An asparagine flanked by acidic side chains stands out on one helix of the target, a phage protein. Here a nanobody is mutated against this largely helical surface. Every structure is computed, and each mutant's effect is inferred from how a prediction model rates the interface, with nothing measured.

Target sequence: MTDYKQRFIEEYKQLKDRVQKLQRTLDRHHAGTLGFTPDCPIELLSKQLLTMIDYKNILEERAEIEHIELAH

Starting nanobody: QVQLQESGGGLVQAGGSLRLSCAASGRFSRTYQMGWYRQAPGKERELVATISSYGIADYADSVRGRFTIARDNAKNTVYLQMNSLNPEDTAVYYCNALLDDADAGLPEFYWGQGTQVTVSS

Predicted structure:
Amino acid sequence: MTDYKQRFIEEYKQLKDRVQKLQRTLDRHHAGTLGFTPDCPIELLSKQLLTMIDYKNILEERAEIEHIELAH
Amino acid sequence: QVQLQESGGGLVQAGGSLRLSCAASGRFSRTYQMGWYRQAPGKERELVATISSYGIADYADSVRGRFTIARDNAKNTVYLQMNSLNPEDTAVYYCNALLDDADAGLPEFYWGQGTQVTVSS
């Protein structure tokens, strides 16, 4: 189903982008170069990052099973 | 006990190439992501590249097109092929992995001790 596959790919791309941004934020926080203090505890944001990476990996596994070609 | 071991660093002339390796050892059930960071003297540690368990790679803009990350799942090893090196690539390169140890269902980030890459002009 083309519409389903397009929505799947869009979800994956958005998740991948959000993973990269959160990881960059945490890297900068640990380096002391973030420029602000997040309202959430850093430990909670770290847990969120781990969860998002796990979700991304699940989508990659589903794509392999369903023969959905993820860009690149 | 999970450990990451980098190898392949050294001195190389500008324009040259170098290949880093990082092997994960110990008891673990799944690797979610592997990657490379680097830290030059007086600078913050920066992400260079990551690769997912399904082979999807991402790169920092500063290395895109010059560096290639790859993994060998059978050996639990990640590689960084670095081409067209310049002196600004001089840094300690650290391997990084997100994985579950065999005794827990809780993934954690693990780090190697680093390997020096020096690019001479």

Each mutant is made from the template, the best design so far. Numbering is sequential along each chain and follows no antibody scheme. All mutations are in the binder.

## Mutant 1: CDR1 and CDR2

Q: The starting nanobody has no reliably modelled placement, so its contacts are unknown. What do M34->D in CDR1 and Y54->I and I56->V in CDR2 do?

A: Predicted affinity is higher, and this becomes the template. I54 rests against target E60 and E61, and V56 against E60, while D34 makes no lasting contact. The smaller side chains may fit the glutamates' carbon stems better, though no mutation can be credited alone.

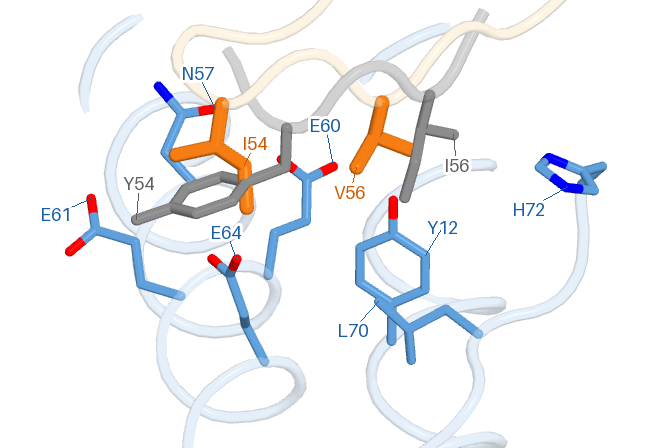
Y54->I and I56->V near target E60 and E61, with old side chains gray, new ones orange and target residues blue. Each close-up shows one of several predicted models, with close polar atoms joined by dashes; the discussion ignores those that don't recur across predictions.

## Mutant 2: Position 109

Q: F109 in CDR3 lies against target Q23 and L49. What follows from F109->Q?

A: The mutation is computed to be strongly unfavorable, and the nanobody can no longer be placed with confidence. Target L49 probably needs nonpolar cover, and nothing here replaces the lost ring.

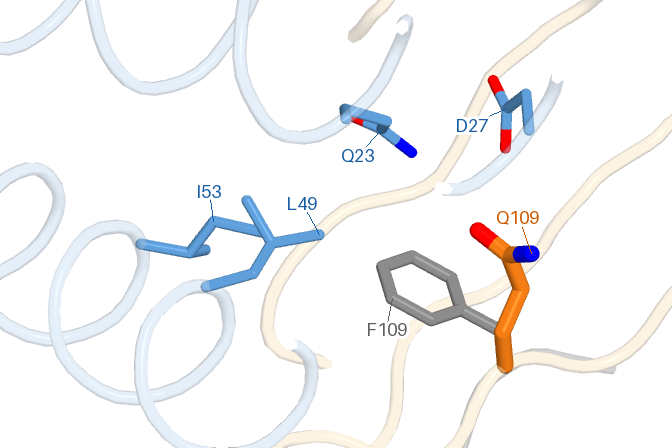
F109->Q laid onto the template's pose, near target Q23 and L49.

## Mutant 3: Position 32

Q: Y32 in CDR1 touches target L50 and D54 and has a backbone hydrogen bond to N57. How does Y32->M fare?

A: Predicted affinity is about the same, and the template stays. M32 keeps the D54 contact and the backbone bond but loses L50, and binder R30 loses its salt bridge to target D54. Neither the ring nor that bridge seems essential.

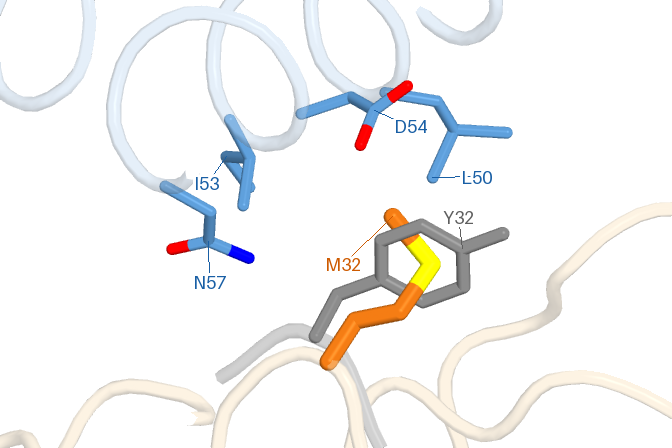
Y32->M beside target L50, D54 and N57.

## Mutant 4: Four CDR2 positions

Q: S52 hydrogen-bonds to target E60, S53 grazes target N57, V56 touches target E60, and D58 lies against target K16 in a salt bridge. What happens with S52->T, S53->N, V56->A and D58->H?

A: Predicted affinity is much lower, with no dependable pose. Removing the negative charge opposite K16 is a plausible cause, but the other three mutations may contribute.

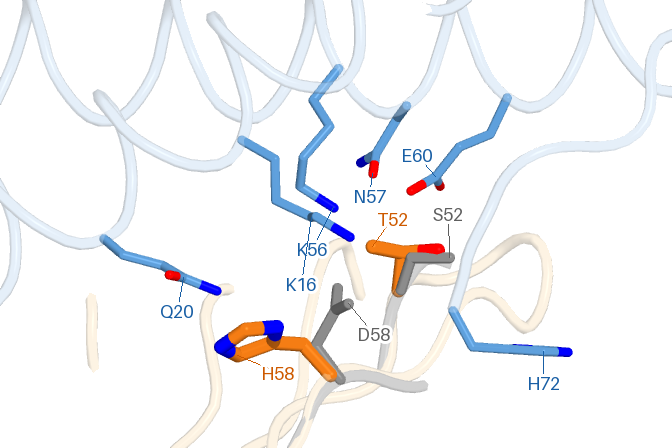
S52->T and D58->H laid onto the template's pose, near target K16 and E60.

## Mutant 5: Positions 30, 32 and 52

Q: R30 pairs with target D54, Y32 meets target L50, D54 and N57, and S52 bonds to target E60. What is the effect of R30->Q, Y32->P and S52->N?

A: The set is computed to be highly unfavorable and leaves the placement uncertain. Proline may distort the backbone that bonds to N57, and asparagine may not fit where serine's small hydroxyl does.

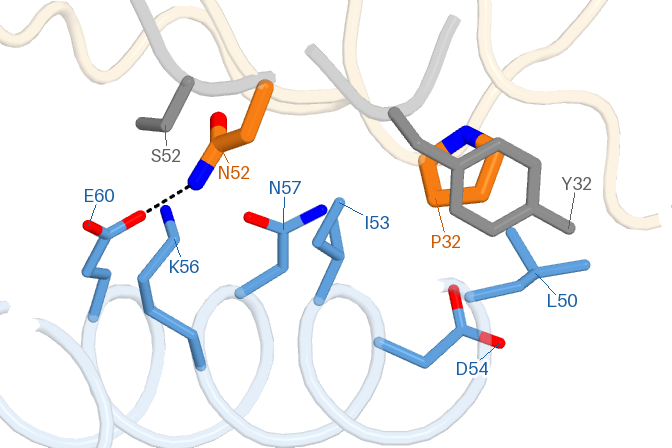
Y32->P and S52->N with target D54, N57 and E60.

## Mutant 6: Position 53

Q: S53 in CDR2 only brushes target N57. What does S53->R do?

A: Predicted affinity is much higher, and R53 is carried forward. It forms salt bridges with target D54 and E61, lies along N57 and makes a backbone hydrogen bond to it. Arginine's length and charge appear to suit two acids sitting a helical turn to either side of that asparagine. Elsewhere, binder E44 gains contact with target T33, and binder R30 gives up its bridge to D54.

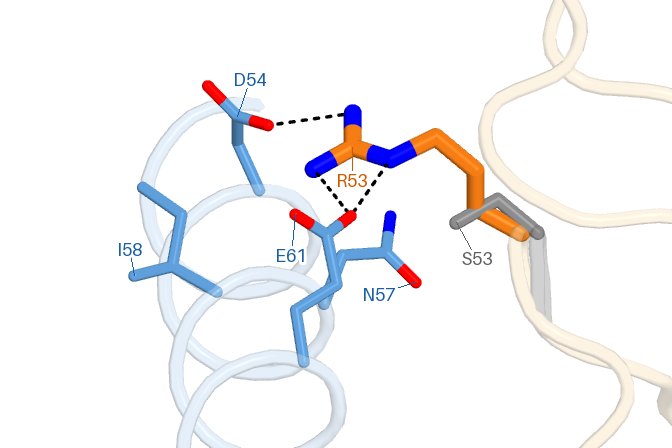
S53->R among target D54, N57 and E61.

## Mutant 7: Positions 52, 56 and 58

Q: S52 and V56 both meet target E60, and D58 pairs with target K16. How do S52->N, V56->A and D58->E compare?

A: They are computed to be very unfavorable, and no trustworthy pose emerges. Since every charge is preserved, side-chain size and reach probably matter at one or more of these positions.

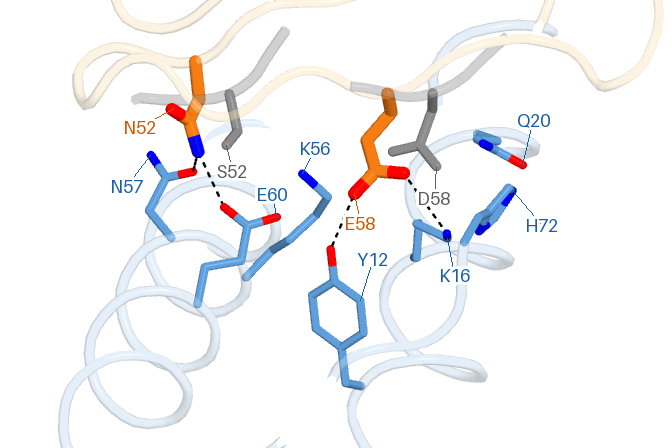
D58->E and S52->N near target K16, K56 and E60.

## Mutant 8: CDR1 and CDR3

Q: Y32 contacts target D54 and N57, while P107 and F109 sit against target L50 and L49, respectively. What comes of Y32->L, P107->H and F109->N?

A: Predicted affinity is lower. L32 and H107 retain the old contacts, but N109 has no stable partner, and binder L98 loses target I53. Thinner cover over the target's nonpolar patch is the likeliest explanation.

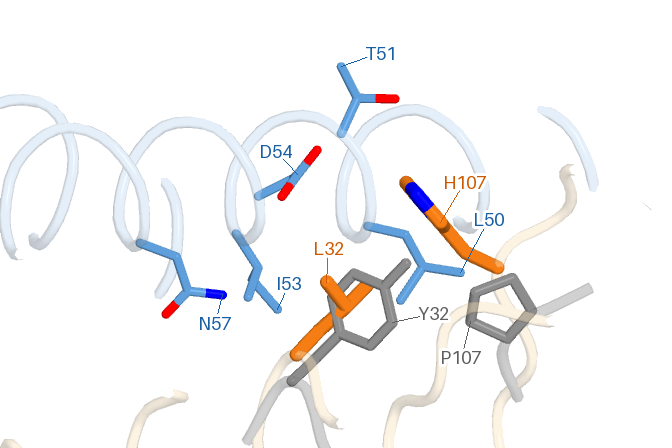
Y32->L and P107->H near target L50, D54 and N57.

## Mutant 9: Position 58

Q: D58 forms a salt bridge with target K16. What does D58->Y do by itself?

A: This mutation leaves predicted affinity far lower and the pose unresolved. Tyrosine is bulky and neutral, which suggests that the lysine is better served by a compact acid.

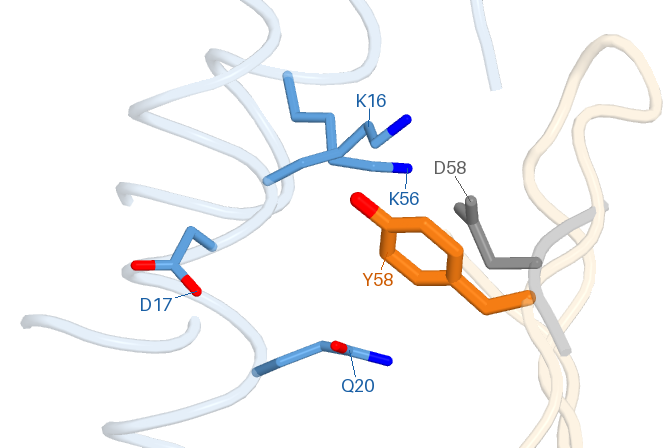
D58->Y beside target K16, Q20 and K56.

## Mutant 10: All three loops

Q: R30 skims target D54, S52 and V56 meet target E60, and L98 in CDR3 covers target L50 and I53. What about R30->S, S52->T, V56->P and L98->F?

A: Together they are computed to be strongly unfavorable. With no reliable pose, contacts cannot identify the cause, though threonine's branch or proline's rigidity could disturb CDR2 around E60.

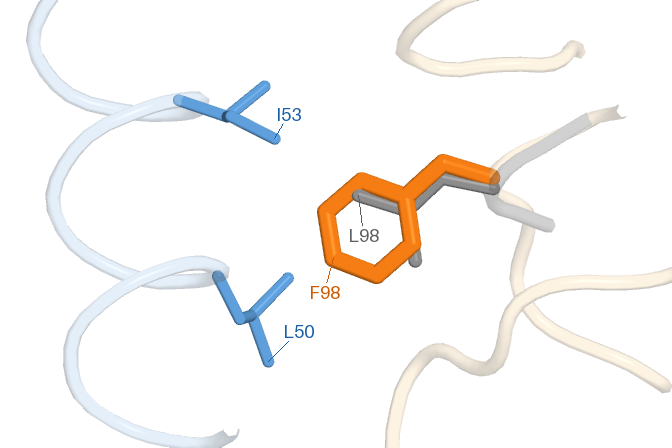
L98->F laid onto the template's pose, by target L50 and I53.

## Mutant 11: Position 57 and CDR3

Q: A57 has no regular contact, L98 touches target L50 and I53, P107 touches target L50, and F109 touches target L49. How do A57->P, L98->W, P107->D and F109->Q fare?

A: Predicted affinity is higher, and all four enter the template. W98 spans target L49, L50 and I53, and both W98 and Q109 hydrogen-bond to target Q23. D107 stays against L50, and P57 has no partner. Binder D58 adds packing against target K16 and a hydrogen bond to Q20, while binder E44 leaves target T33.

F109->Q is computed to be strongly unfavorable alone in mutant 2, so context matters. Tryptophan plausibly takes over the covering of L49, freeing position 109 for a polar role.

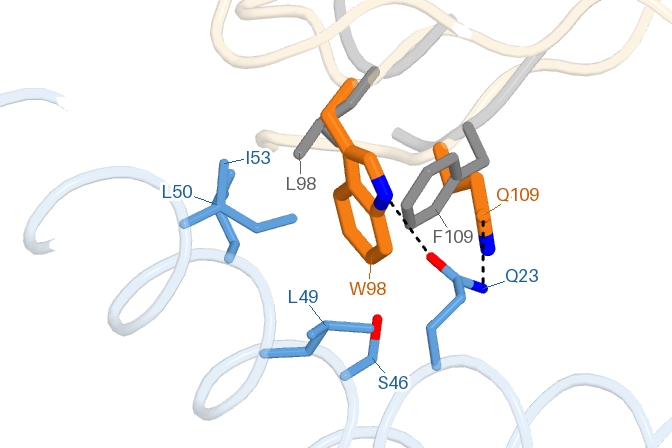
L98->W and F109->Q with target Q23, L49, L50 and I53.

## Mutant 12: Position 105

Q: G105 in CDR3 makes no persistent contact with the target. What does G105->E do?

A: Predicted affinity is essentially unchanged, so the template keeps glycine. The glutamate finds no partner either, probably because it lies outside the interface.

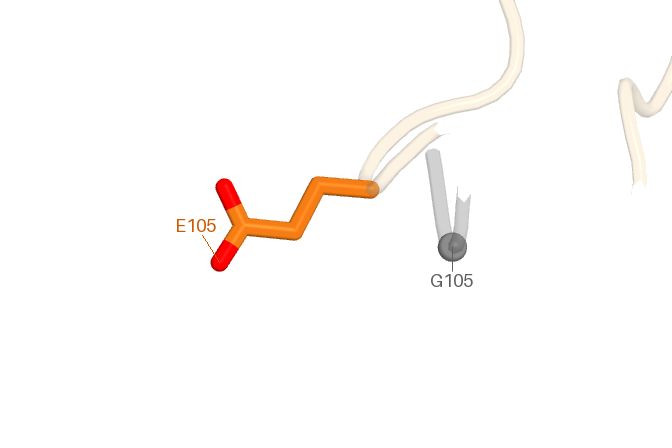
G105->E, with no target residue close enough to draw.

## Mutant 13: Positions 28, 100 and 108

Q: F28 in CDR1 and D100 and E108 in CDR3 all lack stable target contacts. What results from F28->I, D100->R and E108->G?

A: The trio is computed to be favorable and is carried forward. None of the new residues holds a contact, so contacts do not explain the gain. Altered loop shape or reduced negative charge might contribute.

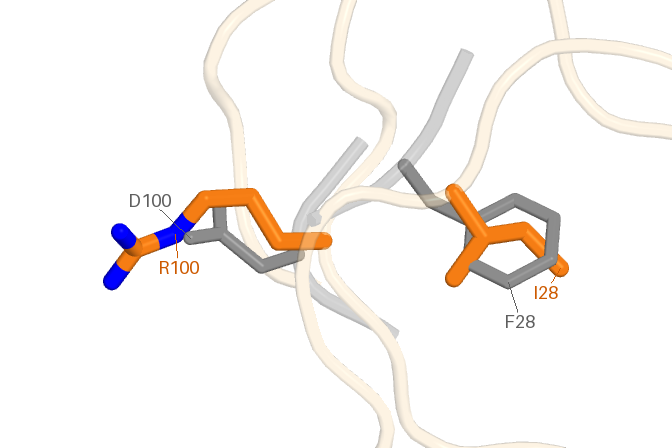
F28->I and D100->R, with no target residue within drawing range.

## Mutant 14: Positions 30, 57, 58 and 98

Q: In this template R30 pairs with target D54, P57 is free, D58 pairs with target K16, and W98 meets target Q23, L49, L50 and I53. What do R30->Q, P57->S, D58->Q and W98->F do?

A: Predicted affinity is much lower. Q30 and S57 hold no contacts, Q58 touches K16 without a salt bridge, and F98 keeps the nonpolar contacts but loses the bond to Q23. Binder Y32 loses target L50, and binder R53 loses its bridge to D54 and backbone bond to N57.

New links from binder Q33, R45 and R100 to target K56, D27 and D54, respectively, do not compensate. Losing aspartate at position 58 is a likely contributor, given mutant 9.

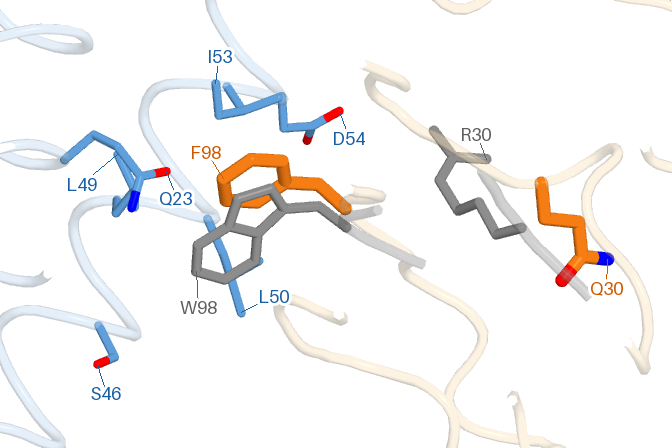
W98->F and R30->Q near target Q23, L49, I53 and D54.

## Mutant 15: Position 57

Q: P57 in CDR2 has no consistent target partner. What happens on reverting it with P57->A?

A: The reversal is computed to be roughly neutral, and proline stays. A57 also makes no contact, although neighboring D58 gains a salt bridge to target K56. Proline therefore seems unlikely to account for the gain in mutant 11.

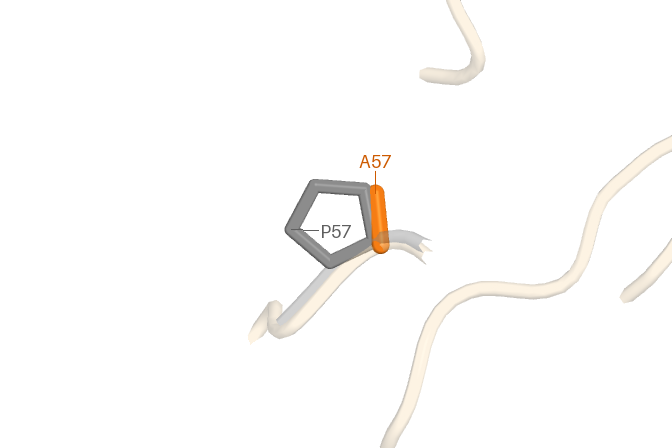
P57->A, with no target residue near enough to show.

## Mutant 16: Positions 52 to 54

Q: S52 bonds to target E60, R53 engages target D54, N57 and E61, and I54 rests on target E60 and E61. What follows from S52->K, R53->S and I54->V?

A: The result is far lower predicted affinity. K52 touches N57 and forms a salt bridge with E60, but S53 and V54 disengage. Binder V56 also loses E60, and binder W98 loses its bond to target Q23. Removing arginine probably explains much of this, since it reverses mutant 6.

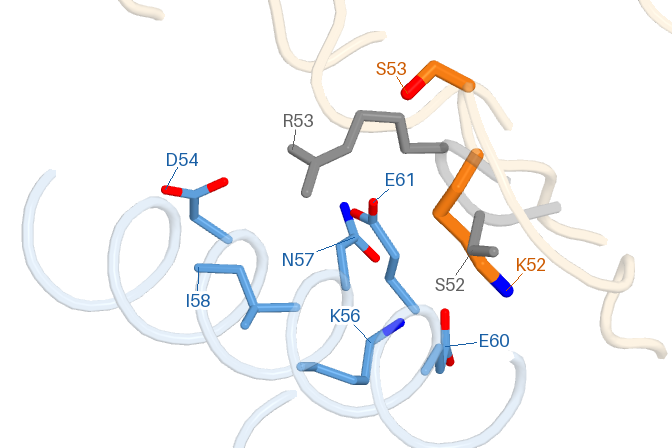
R53->S and S52->K near target D54, N57, E60 and E61.

## What this target wants

The best design is mutant 13, with a confidently modelled interface and much higher predicted affinity than the start.

Its sequence: QVQLQESGGGLVQAGGSLRLSCAASGRISRTYQDGWYRQAPGKERELVATISRIGVPDYADSVRGRFTIARDNAKNTVYLQMNSLNPEDTAVYYCNAWLRDADAGLDGQYWGQGTQVTVSS

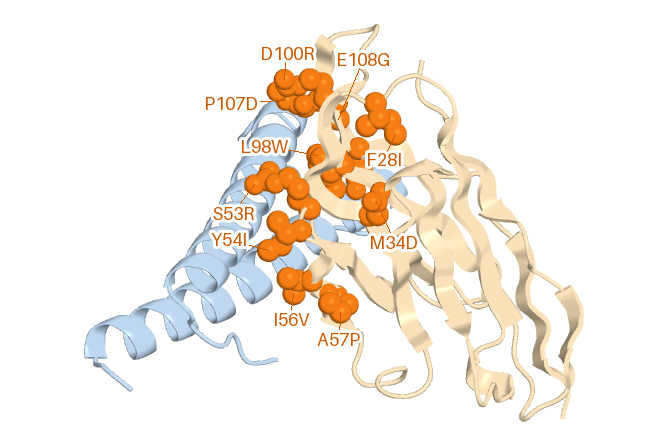
The whole final complex, with the target pale blue, the binder pale orange and side chains that differ from the start as orange spheres.

The predictions favor a CDR2 that matches the target's charges. Single mutations support arginine at binder position 53, reaching across target N57 to D54 and E61, and aspartate at 58, facing target K16. Combined mutations suggest, less firmly, keeping serine at 52 and aliphatic side chains at 54 and 56 around target E60.

In CDR3, they favor nonpolar cover over target L49, L50 and I53, with hydrogen bonds to Q23. Binder W98 supplies both, and Q109 adds a bond. Binder position 32 keeps its backbone bond to target N57 with several side chains. Framework E44 pairs with target R24 and R28, though no mutation tests it.

The predictions argue against replacing binder R53 or D58, or removing the ring at 109 while nothing else covers target L49. Binder positions 57 and 105 appear more forgiving.